Scientist: The target is an N-terminal domain-containing protein from Gammaproteobacteria: MCNINAVTQSVYSAKNQELLDEHKQKFALSSEQWAGFRQWVEAGRKVKKGAKGCEIFMVCEKKVENEGKQEGDEDKKRQVVKSVYVFNKDHTEALEQSSQAH

The starting nanobody, numbered sequentially along its chain, is: QVQLQESGGGLVQAGDSLRLSCAASGRTSKRGIMGWFRQAPGKEREFVAGIYVVIDFLHYADFVKGRFTISRDNVKNTVYLQMNSLKPEDTAVYYCAAAPRFRTAEYPENYAYWGQGTQVTVSS

Here is the predicted structure of the unmutated complex.
Amino acid sequence: MCNINAVTQSVYSAKNQELLDEHKQKFALSSEQWAGFRQWVEAGRKVKKGAKGCEIFMVCEKKVENEGKQEGDEDKKRQVVKSVYVFNKDHTEALEQSSQAH
Amino acid sequence: QVQLQESGGGLVQAGDSLRLSCAASGRTSKRGIMGWFRQAPGKEREFVAGIYVVIDFLHYADFVKGRFTISRDNVKNTVYLQMNSLKPEDTAVYYCAAAPRFRTAEYPENYAYWGQGTQVTVSS
């Protein structure tokens, strides 16, 4: 019973699962598949006009740029938080047109 | 509307510890940020630490590394700043701040609500 990214097949974090389940309840959605706007297009689907995305959060590592770094020194890594919007599959529809199948 | 009240400031000696509290009243957003800033005389307000509430992610200014810890008590709706190994250069008014939605934690302009501040003075 886990929400997943429909394109990468990754399972969302526990905190994001709470956000996604809350959104599903608010909008009466049932699918466990989610993806970003562009990811849905890659999967041959488009987000319906007016659909509400769910904001979720990811912790990413960012390598600090080191000018003149010496061999043997460990890279400094910083964690940043990014938010992205994902859309439930129930809020998408198949892309039309055979010419778009590339 | 959110109201913020800091407490726990005071006069301490270098090397001492001090714990600041920030009680939030009113409706807070779990998609928001709470943070600590400080302002020393003649200087601009600077970021100390923040917490991205929704994922409990802690973020610290570089100068804090290892000395200060931010934490949150969801039941009391209170954010803390544990300050260890205090130095005279930590002397400042410490402010609690809150933003109702996700924004970059380091920038004071991203915060909509501010406490009145609590003085921390560290003598050598």

Colleague: Every structure and outcome here is computed, and nothing is measured.

Scientist: The first trial makes V54->I, D56->Y and F57->L in the binder's CDR2. I say that impairs recognition. True?

Colleague: True, recognition is predicted to suffer. Neither this variant nor the starting design, our baseline, docks convincingly, so contacts can't explain why.

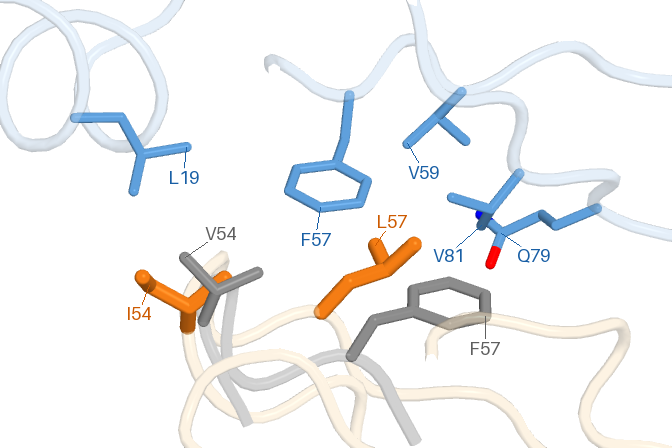
Binder F57->L and V54->I with target L19, F57, V59, Q79 and V81; in close-ups, old side chains are gray, new ones orange and target residues blue. Here and below, any dashes link polar atoms that lie close in one sampled model; some don't hold up in repeat predictions, and the text doesn't count them.

Scientist: After Y52->A, I55->R and F57->Y, all in CDR2, how well does it bind?

Colleague: Probably less well than the baseline. It sheds an aromatic ring and gains a charge, but its placement stays too uncertain to blame either.

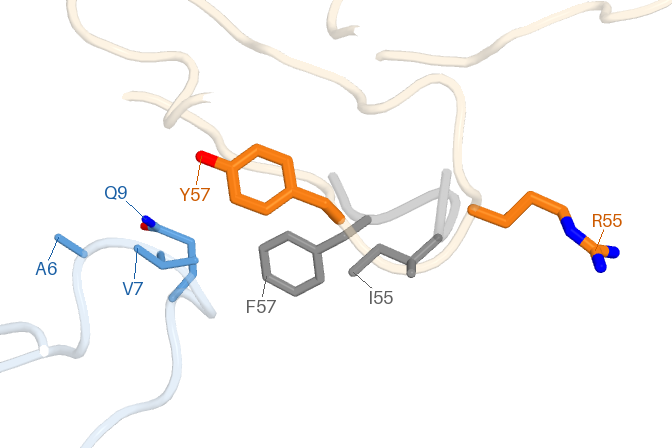
Binder F57->Y and I55->R with target A6, V7 and Q9, the old binder overlaid on the new pose.

Scientist: True or false: R31->K in CDR1, with I55->N and D56->Q, costs some binding.

Colleague: True, as predicted. Two amides replace a hydrophobic and an acidic side chain, again without a reliable interface to interpret.

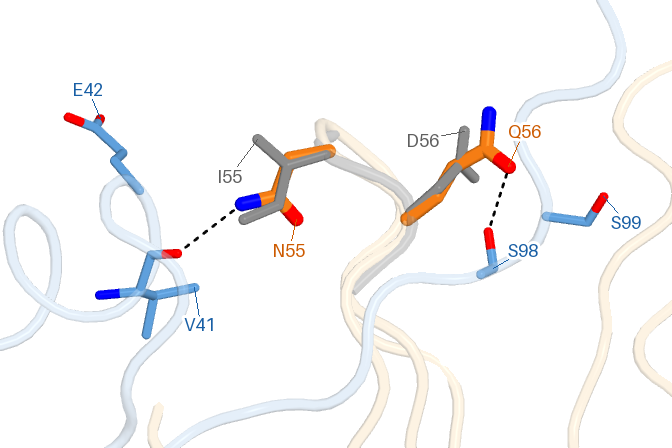
Binder I55->N and D56->Q with target V41, E42, S98 and S99, the old binder overlaid on the new pose.

Scientist: Do V54->I and I55->Y, with F102->Y in CDR3, compromise recognition?

Colleague: Yes, it is expected to weaken. All three side chains grow, and the binder still finds no definite site.

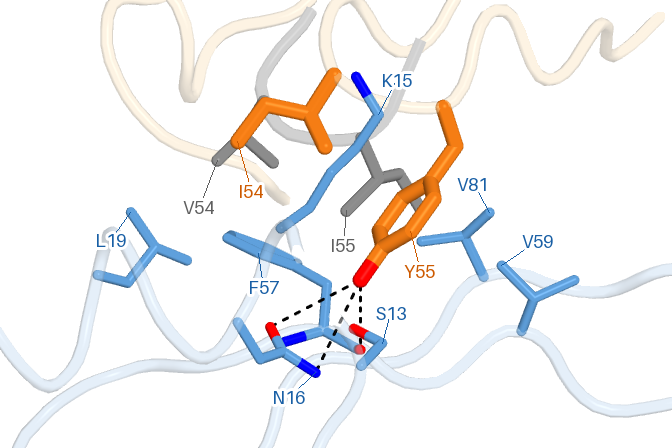
Binder I55->Y and V54->I with target K15, L19, F57, V59 and V81.

Scientist: Suppose I claim R31->P with F102->Y impairs recognition.

Colleague: The prediction agrees. Proline removes a charge and constrains the backbone, but with the docking unresolved, the cause is unclear.

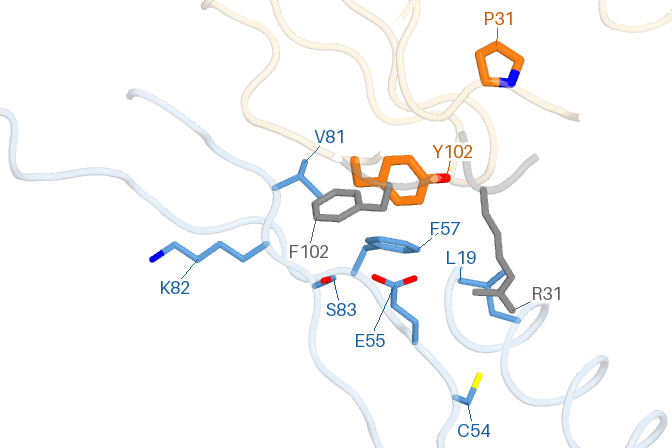
Binder F102->Y and R31->P with target L19, E55, F57, V81 and S83.

Scientist: How does it bind after K30->R in CDR1, with V54->A and D56->E?

Colleague: Probably far better, and this becomes the baseline. A defined interface appears. Binder R30 forms salt bridges with E18 and E22 on a target helix and rests against L19. Binder A54 touches target L19 and F57, while binder E56 lies along target K15 and pairs with its charge. Arginine's broad charged group suits two neighboring acids, and alanine may let the loop sit closer, but the three substitutions share the credit.

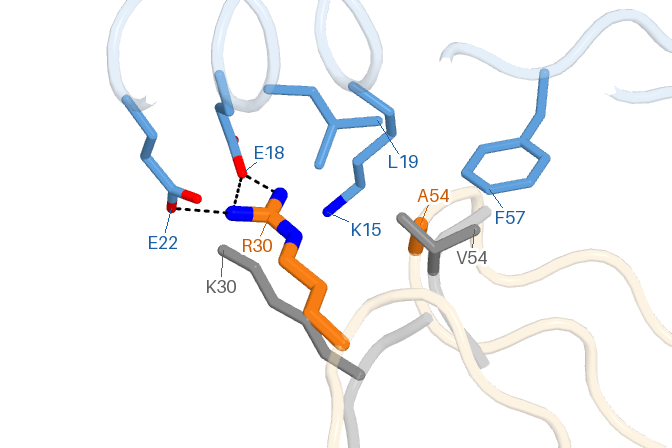
Binder V54->A and K30->R with target K15, E18, L19, E22 and F57.

Scientist: True or false: Y107->K and P108->E in CDR3 cost some binding.

Colleague: False; predicted binding is about the same, so the baseline stands. Neither position keeps hold of the target before or after, which may be why the charges are tolerated.

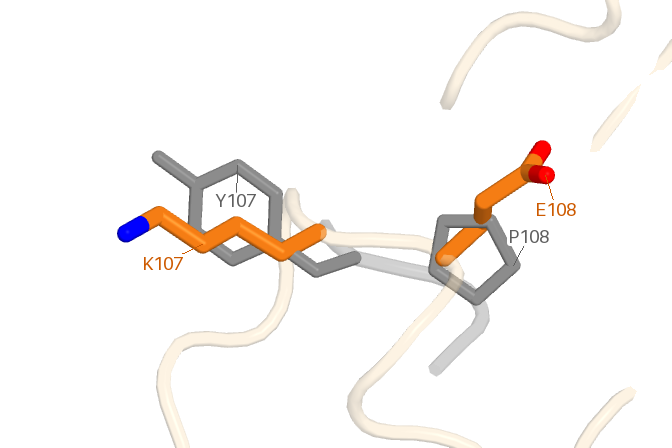
Binder Y107->K and P108->E, with no target residue close enough to draw.

Scientist: Does R30->I with I55->M compromise recognition?

Colleague: Yes, severely in the prediction, and the defined pose is lost. Isoleucine cannot replace R30's salt bridges to target E18 and E22. Binder I55 sits against target K15, F57 and V81, where flexible methionine may fit less snugly. Either could be responsible.

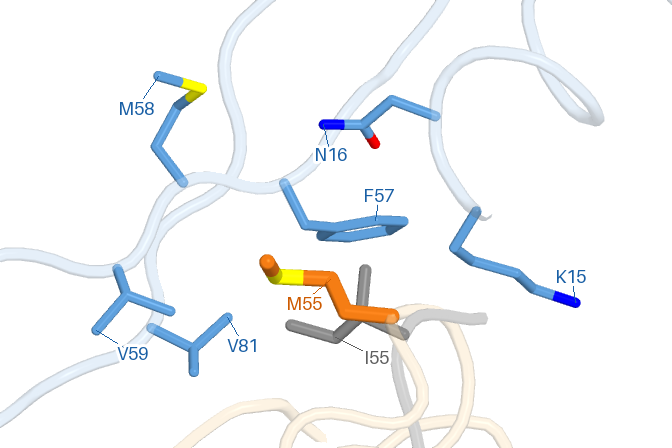
Binder I55->M with target K15, N16, F57, V59 and V81.

Scientist: My claim is that T104->K and A105->I in CDR3 impair recognition. True?

Colleague: Not true; predicted recognition improves, and both join the baseline. Neither position makes lasting contact with the target, old or new, so contacts leave the gain unexplained.

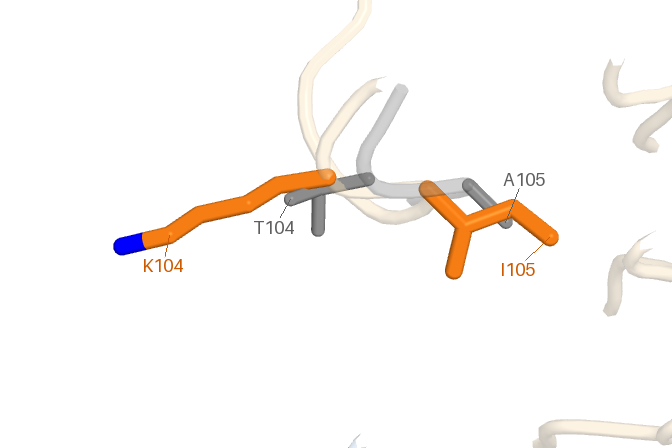
Binder T104->K and A105->I, with no target residue close enough to draw.

Scientist: After E56->D, with P100->Q in CDR3, how well does it bind?

Colleague: Probably about as well, and the baseline stays. The shorter D56 keeps the salt bridge to target K15 without lying along it, suggesting that charge matters more than length. Position 100 stays off the interface, and target R78 trades its salt bridge with binder E106 for one with D62.

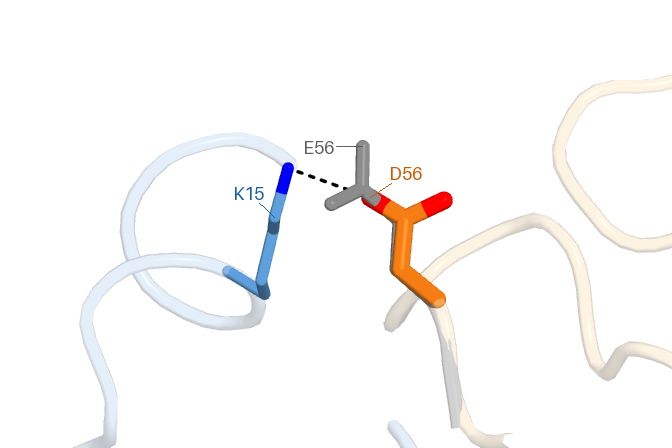
Binder E56->D with target K15.

Scientist: True or false: Y52->D with F57->W costs some binding.

Colleague: True, the predicted loss is large, and the docking becomes unreliable. In the baseline, binder Y52 touches target V81, and binder F57 covers V59, Q79 and V81 on the target's strands. Aspartate is a poor partner for valine, and tryptophan may be too bulky, though this trial can't separate them.

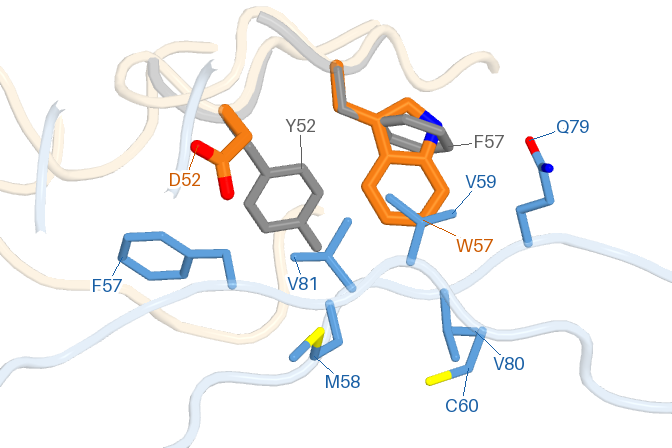
Binder F57->W and Y52->D with target F57, V59, Q79 and V81, the variant overlaid on the earlier pose.

Scientist: Do R31->K and F57->Y compromise recognition?

Colleague: Yes, it is predicted to decline. Like R31, lysine hydrogen-bonds to the backbone of target E55 and touches target F57, but it loses the salt bridge and packing with E55. Binder Y57 keeps target V59 and V81 and loses Q79. Arginine's longer reach may matter, though both substitutions give something up.

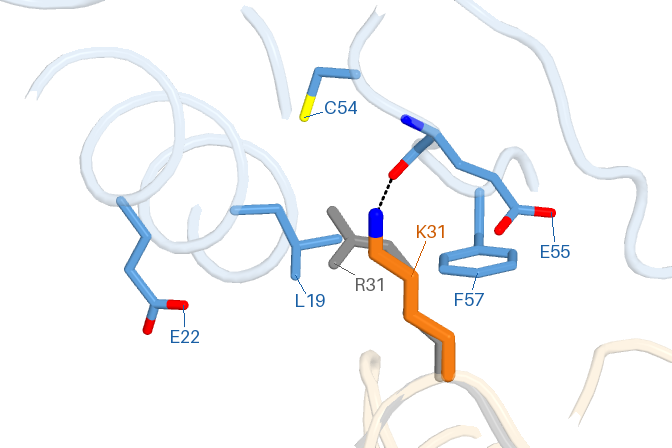
Binder R31->K with target L19, E22, C54, E55 and F57.

Scientist: I propose that V53->L in CDR2 and R103->A in CDR3 impair recognition. True?

Colleague: Not true; it is expected to improve, and both enter the baseline. Neither position consistently touches the target, before or after. They flank contacting binder residues and might help position them, but that is conjecture.

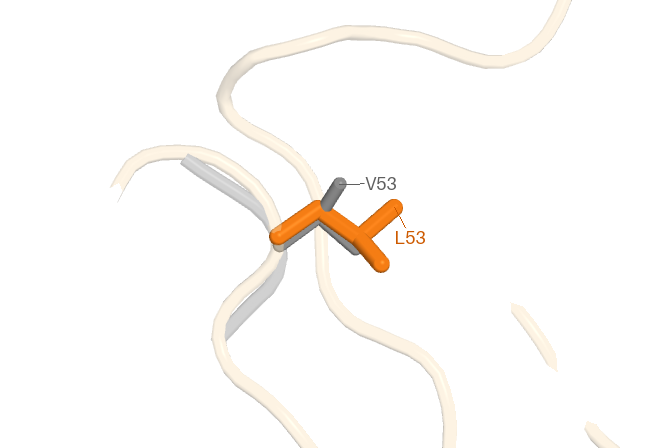
Binder V53->L, with no target residue close enough to draw.

Scientist: How does it bind after Y52->E and I55->L?

Colleague: Probably much less well, with no dependable pose. Glutamate puts a charge where the tyrosine meets target V81. Leucine stays hydrophobic but branches differently from I55, which may spoil the fit against target K15, F57 and V81.

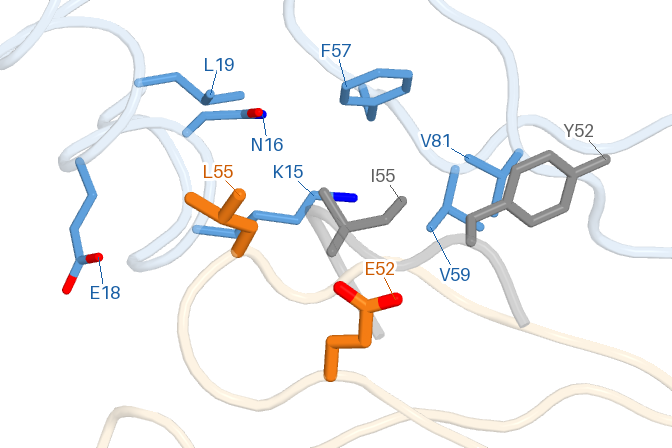
Binder I55->L and Y52->E with target K15, L19, F57, V59 and V81.

Scientist: True or false: R30->M with F57->M costs some binding.

Colleague: True, a great deal by prediction. Binder M57 still reaches target V59, Q79 and V81, whereas M30 loses both salt bridges and the L19 contact. That points toward the missing arginine, although losing the aromatic ring could contribute.

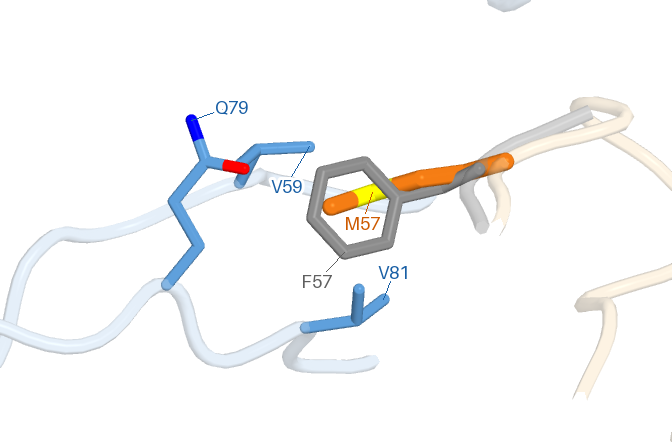
Binder F57->M with target V59, Q79 and V81.

Scientist: Do A54->F and F102->L compromise recognition?

Colleague: Yes, it falls sharply in the prediction. Binder L102 retains the contacts with target F57, V81, K82 and S83. Binder A54 touches only target F57 in this baseline, and F54 adds K15 and L19. Yet binder R30 loses target E18 and L19, and binder R31 no longer nestles against target E55. The large ring may be crowding CDR1, though leucine could also fill its site less well.

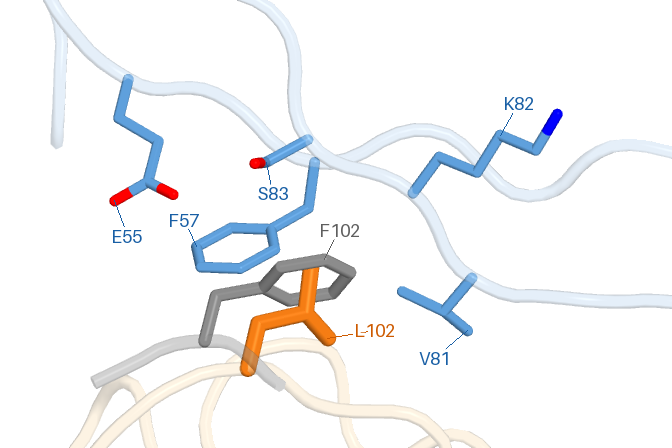
Binder F102->L with target E55, F57, V81, K82 and S83.

Scientist: Say A54->L with F102->R impairs recognition. True?

Colleague: True, the expected drop is steep, and the binder no longer settles in place. Leucine again enlarges position 54, while arginine brings a positive charge to a largely hydrophobic patch beside target K82. Both are plausible causes.

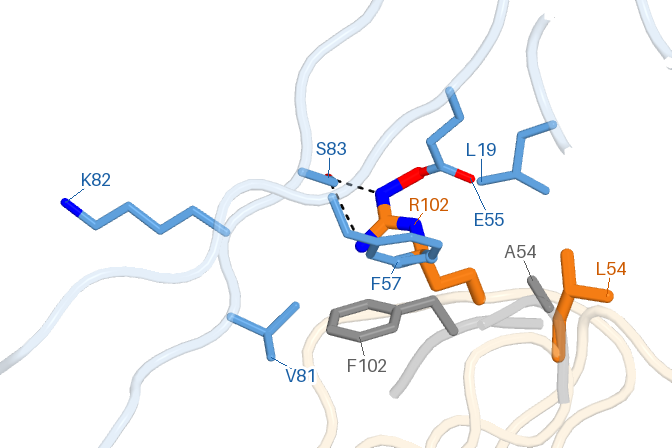
Binder F102->R and A54->L with target L19, E55, F57, V81, K82 and S83.

Scientist: After Y52->W and I55->E, how well does it bind?

Colleague: Probably far less well, and its placement becomes uncertain. Glutamate might pair with target K15, but it removes I55's hydrophobic cover of target F57 and V81. Tryptophan may also overfill Y52's place beside V81.

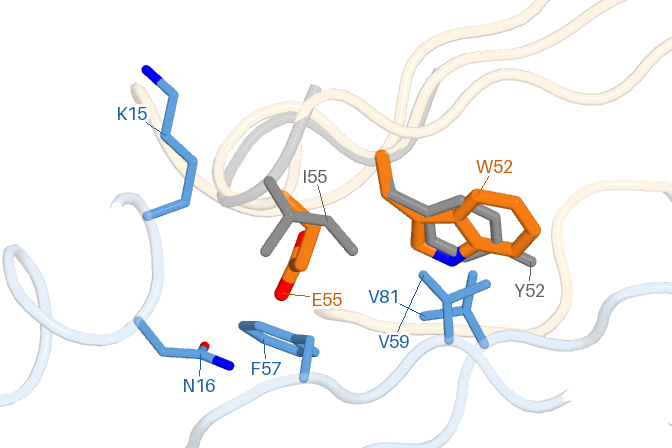
Binder I55->E and Y52->W with target K15, N16, F57, V59 and V81, the variant overlaid on the earlier pose.

Scientist: Which design comes out best?

Colleague: The one carrying K30->R, V53->L, V54->A, D56->E, R103->A, T104->K and A105->I. It is predicted to bind far better than the start, with moderate confidence in its interface: QVQLQESGGGLVQAGDSLRLSCAASGRTSRRGIMGWFRQAPGKEREFVAGIYLAIEFLHYADFVKGRFTISRDNVKNTVYLQMNSLKPEDTAVYYCAAAPRFAKIEYPENYAYWGQGTQVTVSS

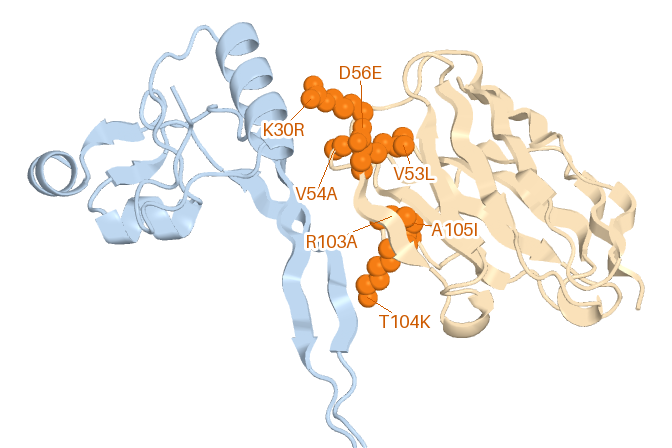
The final complex, with the target pale blue, the binder pale orange and side chains differing from the start as orange spheres.

Scientist: What does this target want from a binder?

Colleague: The predictions favor hydrophobic cover for its strands, bordered by matched charges. Binder Y52, I55, F57 and F102 all meet target V81, and between them also cover target F57 and V59, so those aromatic rings and the isoleucine are worth keeping. Arginine at binder 30 suits target E18 and E22, arginine at 31 suits target E55, and either acid at 56 suits target K15. Position 54 appears to need a small side chain. L53, A103, K104 and I105 accompany predicted gains without steady contacts.

The predictions argue against uncharged residues at 30, bulk at 54, and charges at 52, 55 or 102. Even conservative swaps at 31, 55, 57 and 102 appear only in losing variants. Since every trial combines substitutions, these preferences remain inferences.